# Shaping a nanobody against a Ruminococcus DUF7668 domain

This site asks a binder to handle opposing kinds of chemistry at close quarters. Acidic side chains, which are costly to strip of water, lie beside aromatic and aliphatic ones, which favor burial, and a nearby strand offers backbone groups for hydrogen bonding. The target is a DUF7668 domain-containing protein from an unclassified Ruminococcus, and the binder is a nanobody. Every structure and outcome here is computed, and none is measured.

Target sequence: MTEQEAKDLAEPIIKEIVNCMADRRYDLIPDSIGFQAEGITIEDFKEWAEDYLTDNELSHYDRYGVPIDFQPQYDKSLYHQFWVDFDKSGTSFEACYDLSTDGKLNDLTLITEFVLHEDGIKVYIVDLHVM

Starting nanobody: QVQLVESGGGLVQAGGSLRLSCAASRRSVSIKGMAWFRQAPGKEREFVAKISVKSGSTTYGDSVKGRFTISRDNAEYLVYLQMDSLKPEDTAVYYCAATLKRTDSVAPESFHYWGQGTQVTVSS

Structure prediction before any mutation:
């Protein structure tokens, strides 16, 4: 699996999670998406995401695809808001997406894991990582 | 994932002091609390101290209250256990732990990440 194939596979899932965060509809994140840490639920994930906003005096998350083409401090040809990291065995990859508020990156990254099985792919939310 | 690494253990005489440190390998908003547990040979793991990440609230086990202090460096995602007035009964492996849930529970089962432990030996 190439980097671009992994991105193409992950993008619709990342978009759905990010848009649910933006809409404050965590309940609409599909049940098929698990959580990597045992015993973690969507209510815990909601708490993580909402605490970040409160602690940083932010009102919301932007929808998928924001911010956009205008980051004057960055060379757009070199910066990607969304990337993948393969494990060494090639049996899984992480898909990572930098979140934003009001068109500006907010230093929080959504981290997901895609585990490749013979009969399909299982997706897990791993963490919200602060850069 | 997040890995917890303890340091600062060693051999100390009764009445002495040690400071344990626990470092998280990754900055994460999912960590809601951090704690220290200890386990002496042949005994069950015992709760020592817990600190809430957001509020800074602390809770102590009865056997260490007044002698041990848990603290946190928010900027570095470090947790410390200052152990004063040490007794031979404090001899144990000390484990750092983290919970991803906002909870008052101090049961080991409520913690999601664990360090590998550091040995503290208090000689009489």
């Amino acid at each position: 699996m190439t980097e671009q194939e992994a991105k193409d596979l992950a993008e619709p899932i990342i978009k759905e999670i990010v848009n649910c965060m933006a809409d404050r509809r965590y309940d609409l994140i599909p049940d098929s998406i698990g959580f990597q840490a045992e015993g973690i639920t969507i209510e815990d994930f909601k708490e993580w995401a909402e605490d970040y906003l409160t602690d940083n005096e932010l009102s919301h998350y932007d929808r998928y695809g924001v911010p956009i083409d205008f980051q004057p401090q960055y060379d757009k040809s070199l910066y990607h808001q969304f990337w993948v990291d393969f494990d060494k065995s090639g049996t899984s990859f992480e898909a990572c997406y930098d979140l934003s508020t009001d068109g500006k990156l907010n230093d929080l990254t959504l981290i997901t894991e895609f585990v490749l099985h013979e009969d399909g792919i299982k997706v897990y939310i791993v963490d919200l990582h602060v850069m | 994932q997040v890995q917890l690494v303890e340091s600062g253990g060693g051999l100390v005489q009764a009445g002495g002091s040690l400071r344990l440190s626990c470092a998280a390998s990754r900055r994460s908003v999912s960590i809601k609390g951090m704690a220290w547990f200890r386990q002496a040979p042949g005994k069950e793991r015992e709760f020592v101290a817990k600190i809430s990440v957001k509020s800074g609230s602390t809770t102590y086990g009865d056997s260490v209250k007044g002698r041990f202090t848990i603290s946190r460096d928010n900027a570095e995602y470090l947790v410390y256990l200052q152990m004063d007035s040490l007794k031979p009964e404090d001899t144990a492996v000390y484990y750092c732990a983290a919970t991803l849930k906002r909870t008052d529970s101090v049961a080991p089962e409520s913690f999601h990440y664990w360090g590998q432990g550091t040995q503290v030996t208090v000689s009489s």

Residues are numbered sequentially along each chain, without an antibody numbering scheme. Each step makes one change to the current lead, the best design so far, and is judged against it.

## Across the binding loops

The first step, R27S in CDR1, is predicted to be tolerated, with binding about the same. Like arginine, serine hydrogen bonds through its backbone to the target's H129 and V130 and rests against V130. The main chain seems to do the work here, leaving the long side chain dispensable. The starting design remains the current lead.

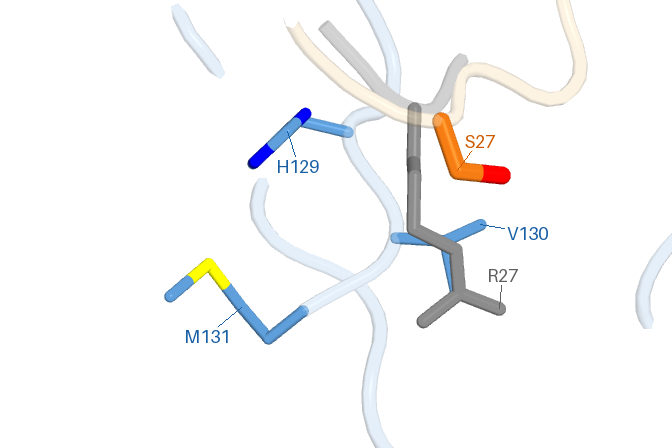
R27S near target H129, V130 and M131, with the old side chain in gray, the new one in orange and target residues in blue. Here and below, any dashes link polar atoms that lie close in one sampled model; the description keeps to bonds found in a majority of the models.

D104T, in CDR3, is expected to leave affinity essentially unchanged. Neither aspartate nor threonine makes a lasting contact with the target, so removing the negative charge appears to matter little. The change is not kept.

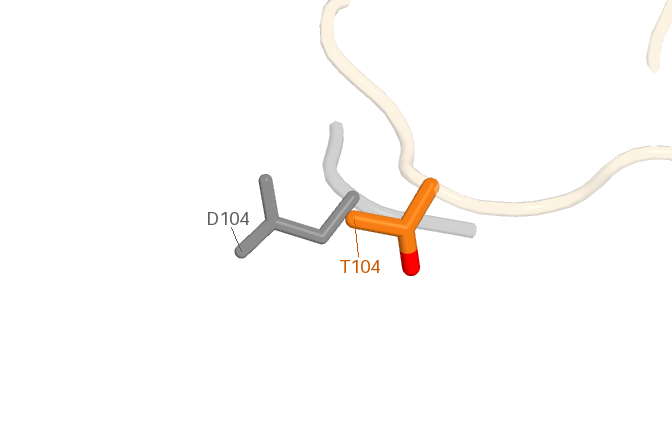
D104T, with no target residue near enough to be drawn.

Also in CDR3, L100F is predicted to impair binding. Leucine lies against the target's I40 and W48, and its backbone hydrogen bonds to W48. With phenylalanine, no reliable bound arrangement emerges. A rigid ring may fit this space poorly, although there are no new contacts from which to confirm that. Leucine stays.

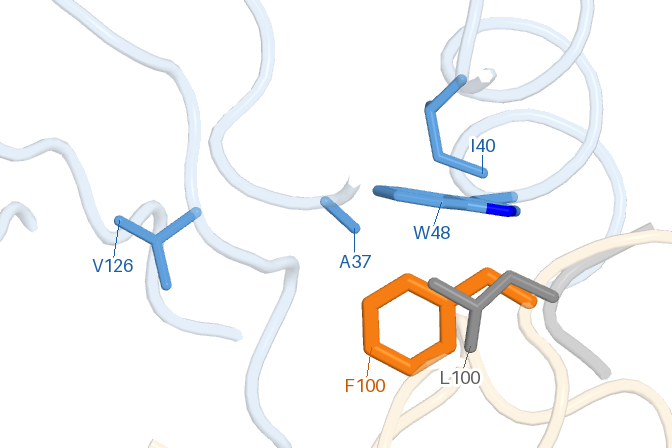
L100F beside target A37, I40, W48 and V126.

S52D, in CDR2, is predicted to be neutral. Neither side chain steadily engages the target. Elsewhere, the backbone hydrogen bond from binder R27 to target H129 disappears at no evident cost, and the current lead is unchanged.

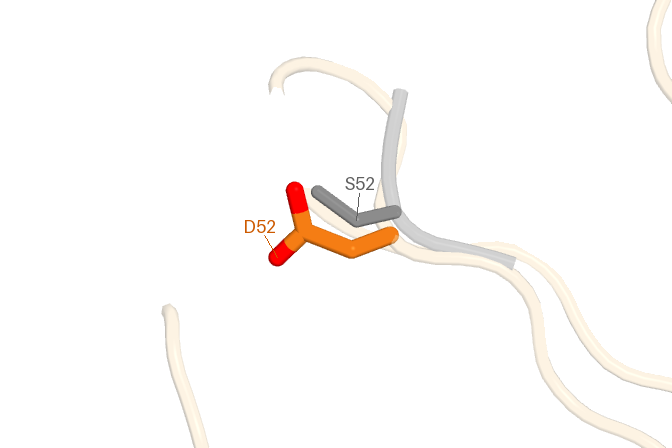
S52D, with no target residue within drawing distance.

## The D127 strand and the D44 patch

With S30T in CDR1, the nanobody is expected to be a weaker binder. Serine touches the target's W48 while hydrogen bonding to its D127. Threonine keeps the W48 contact but loses the bond, and neighboring binder residue V29 loses its own contact with W48. The added methyl group probably crowds the spot, so serine is retained.

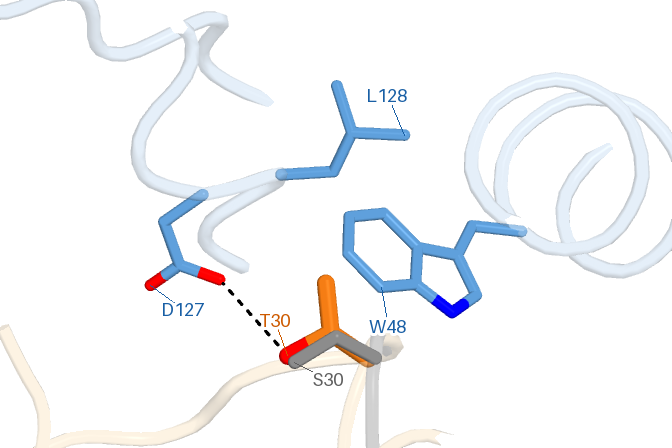
S30T among target W48, D127 and L128.

The same substitution a little earlier in CDR1, S28T, is predicted to improve binding. Threonine preserves serine's hydrogen bond to target D127 and adds one to the backbone of target L128, although binder R27 loses its backbone bond to H129. Branching may hold the hydroxyl in a useful orientation, which shows how much a methyl group's effect depends on its surroundings. The S28T design becomes the current lead.

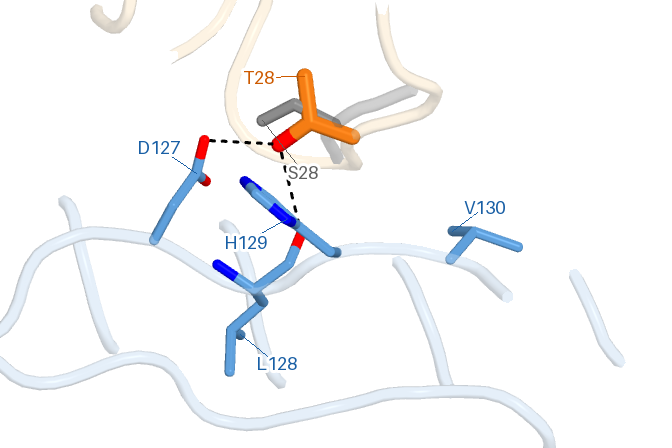
S28T alongside target D127, L128, H129 and V130.

K101R, in CDR3, is expected to reduce affinity. Lysine hydrogen bonds to the backbone of target G39, forms a salt bridge with D44, and lies against I40 and D44. Arginine keeps the polar interactions but not the packing, and binder H112 loses a hydrogen bond to the target's E38 backbone. CDR1 meanwhile gains contacts, including a salt bridge from R26 to target E94. These mixed shifts do not single out a cause, and lysine stays.

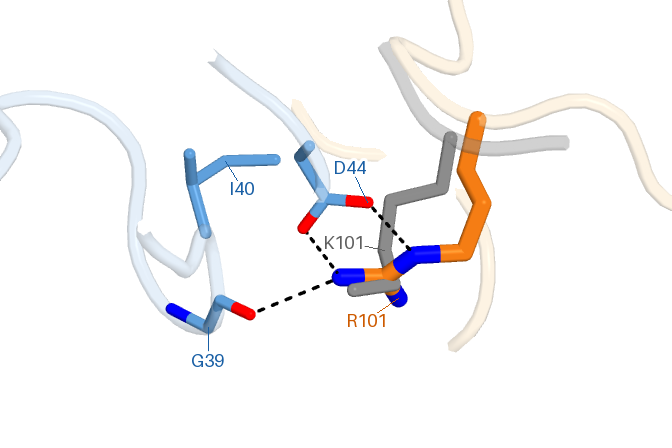
K101R near target G39, I40 and D44.

Back in CDR1, S30R is predicted to be severely damaging. In place of serine's fit between target W48 and D127, there is no trustworthy model of the complex. Arginine could in principle pair with an aspartate, but it is probably far too large for this position. The change is discarded.

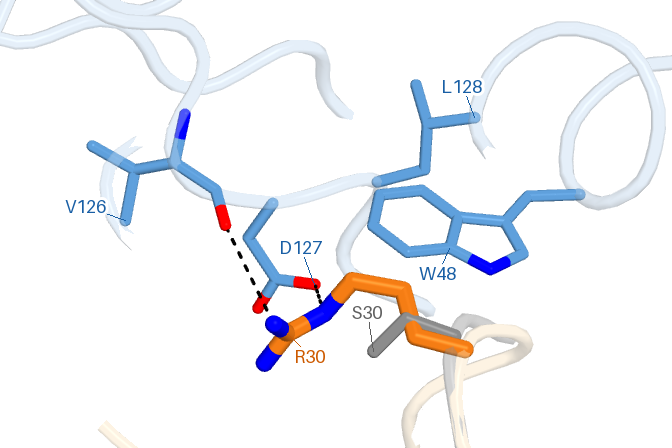
S30R with target W48, V126, D127 and L128.

Y113R, at the end of CDR3, is expected to enhance affinity. Tyrosine only grazes the target's D127, whereas arginine hydrogen bonds to Q36 in a target loop. A long, flexible donor can apparently reach a partner that the ring leaves unused, and positive charge may also suit this acidic surface. The current lead is now S28T/Y113R.

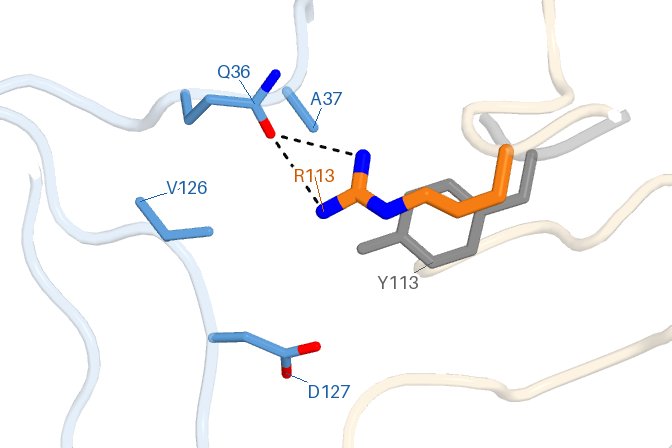
Y113R near target Q36, A37, V126 and D127.

T28V, in CDR1, is predicted to impair binding. Valine sits against target D127 and H129 but cannot make threonine's hydrogen bonds to D127 and the L128 backbone. Because the side chains are nearly the same shape, the comparison points to the hydroxyl as the important feature. Threonine is kept.

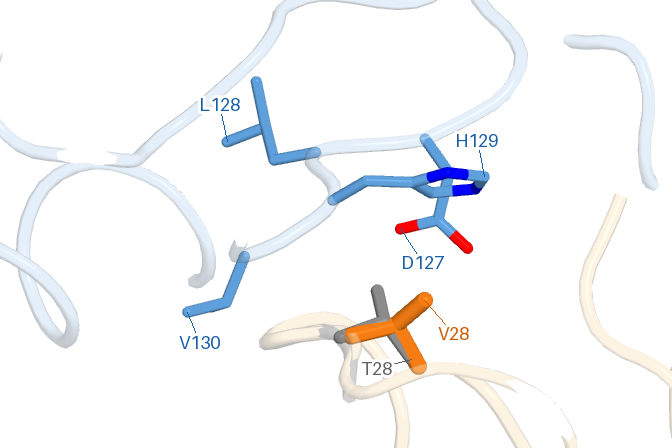
T28V beside target D127, L128, H129 and V130.

K101F, in CDR3, is expected to give a much weaker binder. Phenylalanine still touches target I40, but the salt bridge to D44 and the hydrogen bond to G39 are gone. Binder L100 also loses its packing against W48, as does binder H112 against I40. Removing the charged donor seems to loosen the surrounding loop, and the change is dropped.

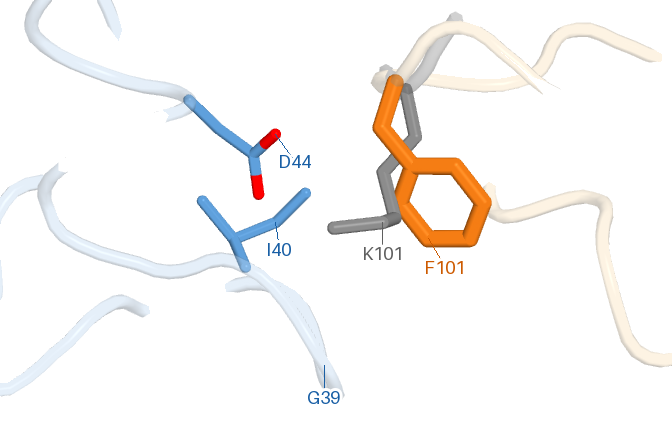
K101F beside target G39, I40 and D44.

K101R, now made in the design carrying Y113R, is predicted to be tolerated, with no clear gain or loss. Arginine again keeps the bonds to target G39 and D44 while giving up lysine's packing, but this time no contacts shift elsewhere. That packing alone therefore seems unlikely to explain the earlier result, and arginine's effect may depend on the rest of the binder. The current lead keeps lysine.

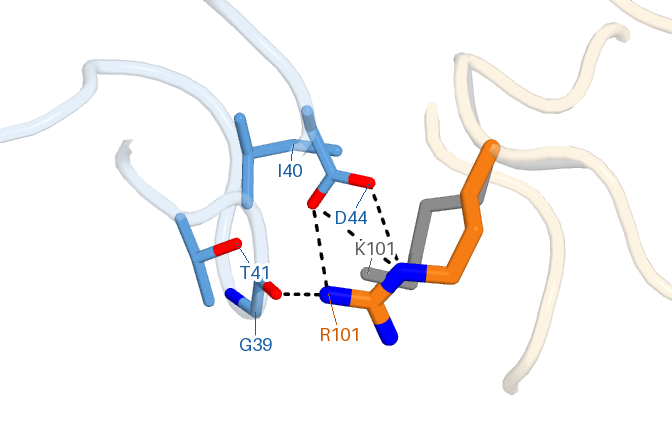
K101R with target G39, I40, T41 and D44.

## The face of W48

K32Y, in CDR1, is predicted to be advantageous. Lysine forms a salt bridge with D51 on the target's helix. Tyrosine replaces this with a hydrogen bond to D51, bonds to the backbone of E47, and packs against W48. An exposed salt bridge often contributes little because water competes for the charges, so a ring that covers nonpolar surface while still serving polar partners is plausibly the better match. The change joins the current lead.

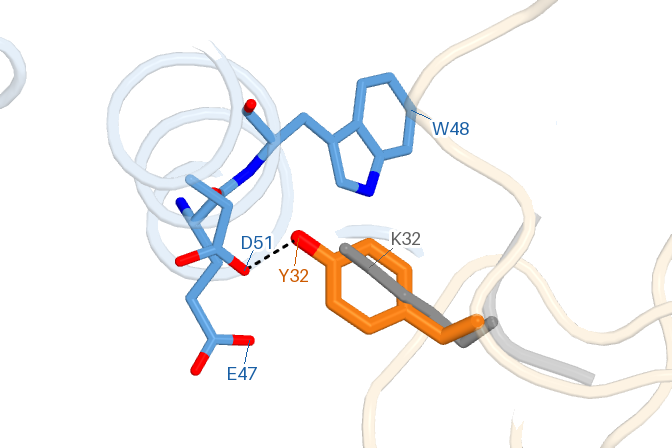
K32Y against target E47, W48 and D51.

S30V, in the same loop, is expected to reduce affinity sharply. Valine touches target W48 but has no hydroxyl to offer D127. The disturbance spreads: binder R26 loses its hold on target H129, and binder T28 loses its bond to the L128 backbone, although R27 regains its backbone bond to H129. Together with threonine and arginine, valine suggests that this position needs both small size and a well-placed hydroxyl. Serine remains.

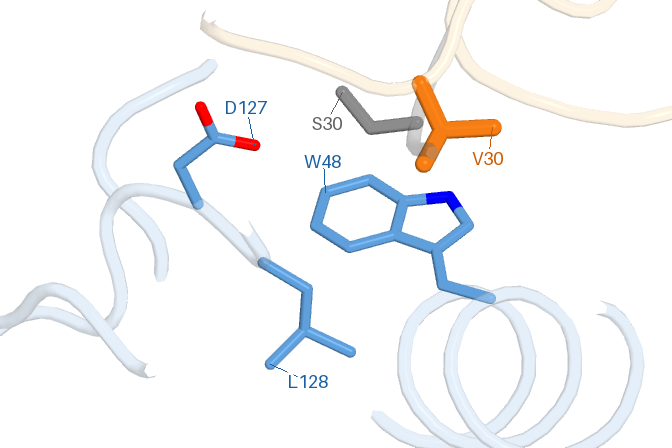
S30V among target W48, D127 and L128.

L100D, in CDR3, is predicted to be highly damaging. Leucine's packing against target I40 and W48 gives way to a complex that cannot be modelled with confidence. Aspartate would presumably put a negative charge against nonpolar side chains on an already acidic target. Since phenylalanine also fares poorly, both shape and nonpolar character seem to matter, and leucine is retained.

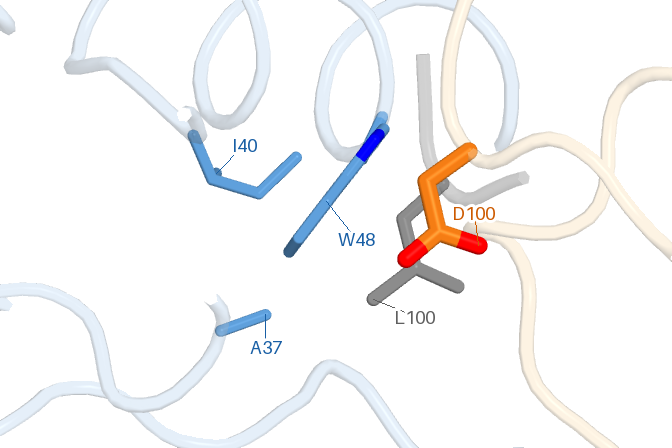
L100D near target A37, I40 and W48.

## The whole interface

The best design overall is S28T/K32Y/Y113R. It is predicted to bind far better than the starting nanobody, and its interface is modelled with confidence.

Final nanobody: QVQLVESGGGLVQAGGSLRLSCAASRRTVSIYGMAWFRQAPGKEREFVAKISVKSGSTTYGDSVKGRFTISRDNAEYLVYLQMDSLKPEDTAVYYCAATLKRTDSVAPESFHRWGQGTQVTVSS

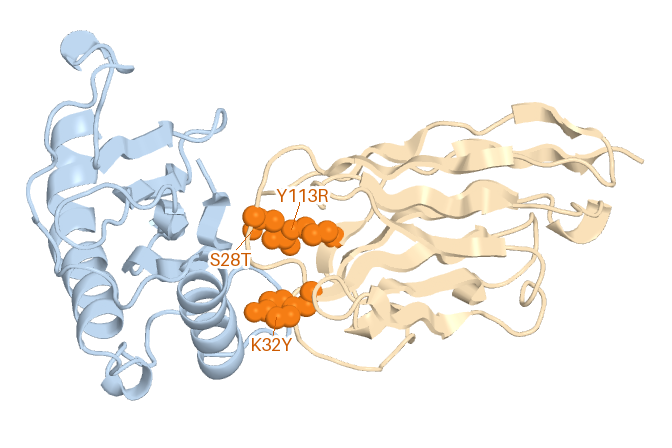
The final complex, with the target in pale blue, the binder in pale orange and the side chains changed from the start as orange spheres.

The predictions favor a binder that surrounds the target's W48 with well-fitted side chains: leucine at binder position 100, tyrosine at 32 and serine at 30. Binder V29, never varied here, extends this packing to target Y52, L108 and L128. Along the target strand from D127 to V130, the models favor backbone pairing from binder positions 27 and 29, supported by the hydroxyls of T28 and S30.

Around this center, they favor positive side chains with specific partners. Binder position 101 needs a cationic donor for target G39 and D44, with lysine the safer choice, and arginine at 113 reaches target Q36. The untested binder residues R102 and K54 pair with the acidic helix, the former at E47 and D51 and the latter at D55.

The predictions argue against enlarging or branching binder position 30, removing the hydroxyl at 28, placing phenylalanine or aspartate at 100, and trading the charge at 101 for a nonpolar ring. Binder positions 27, 52 and 104 accept the substitutions tried, but with no predicted gain.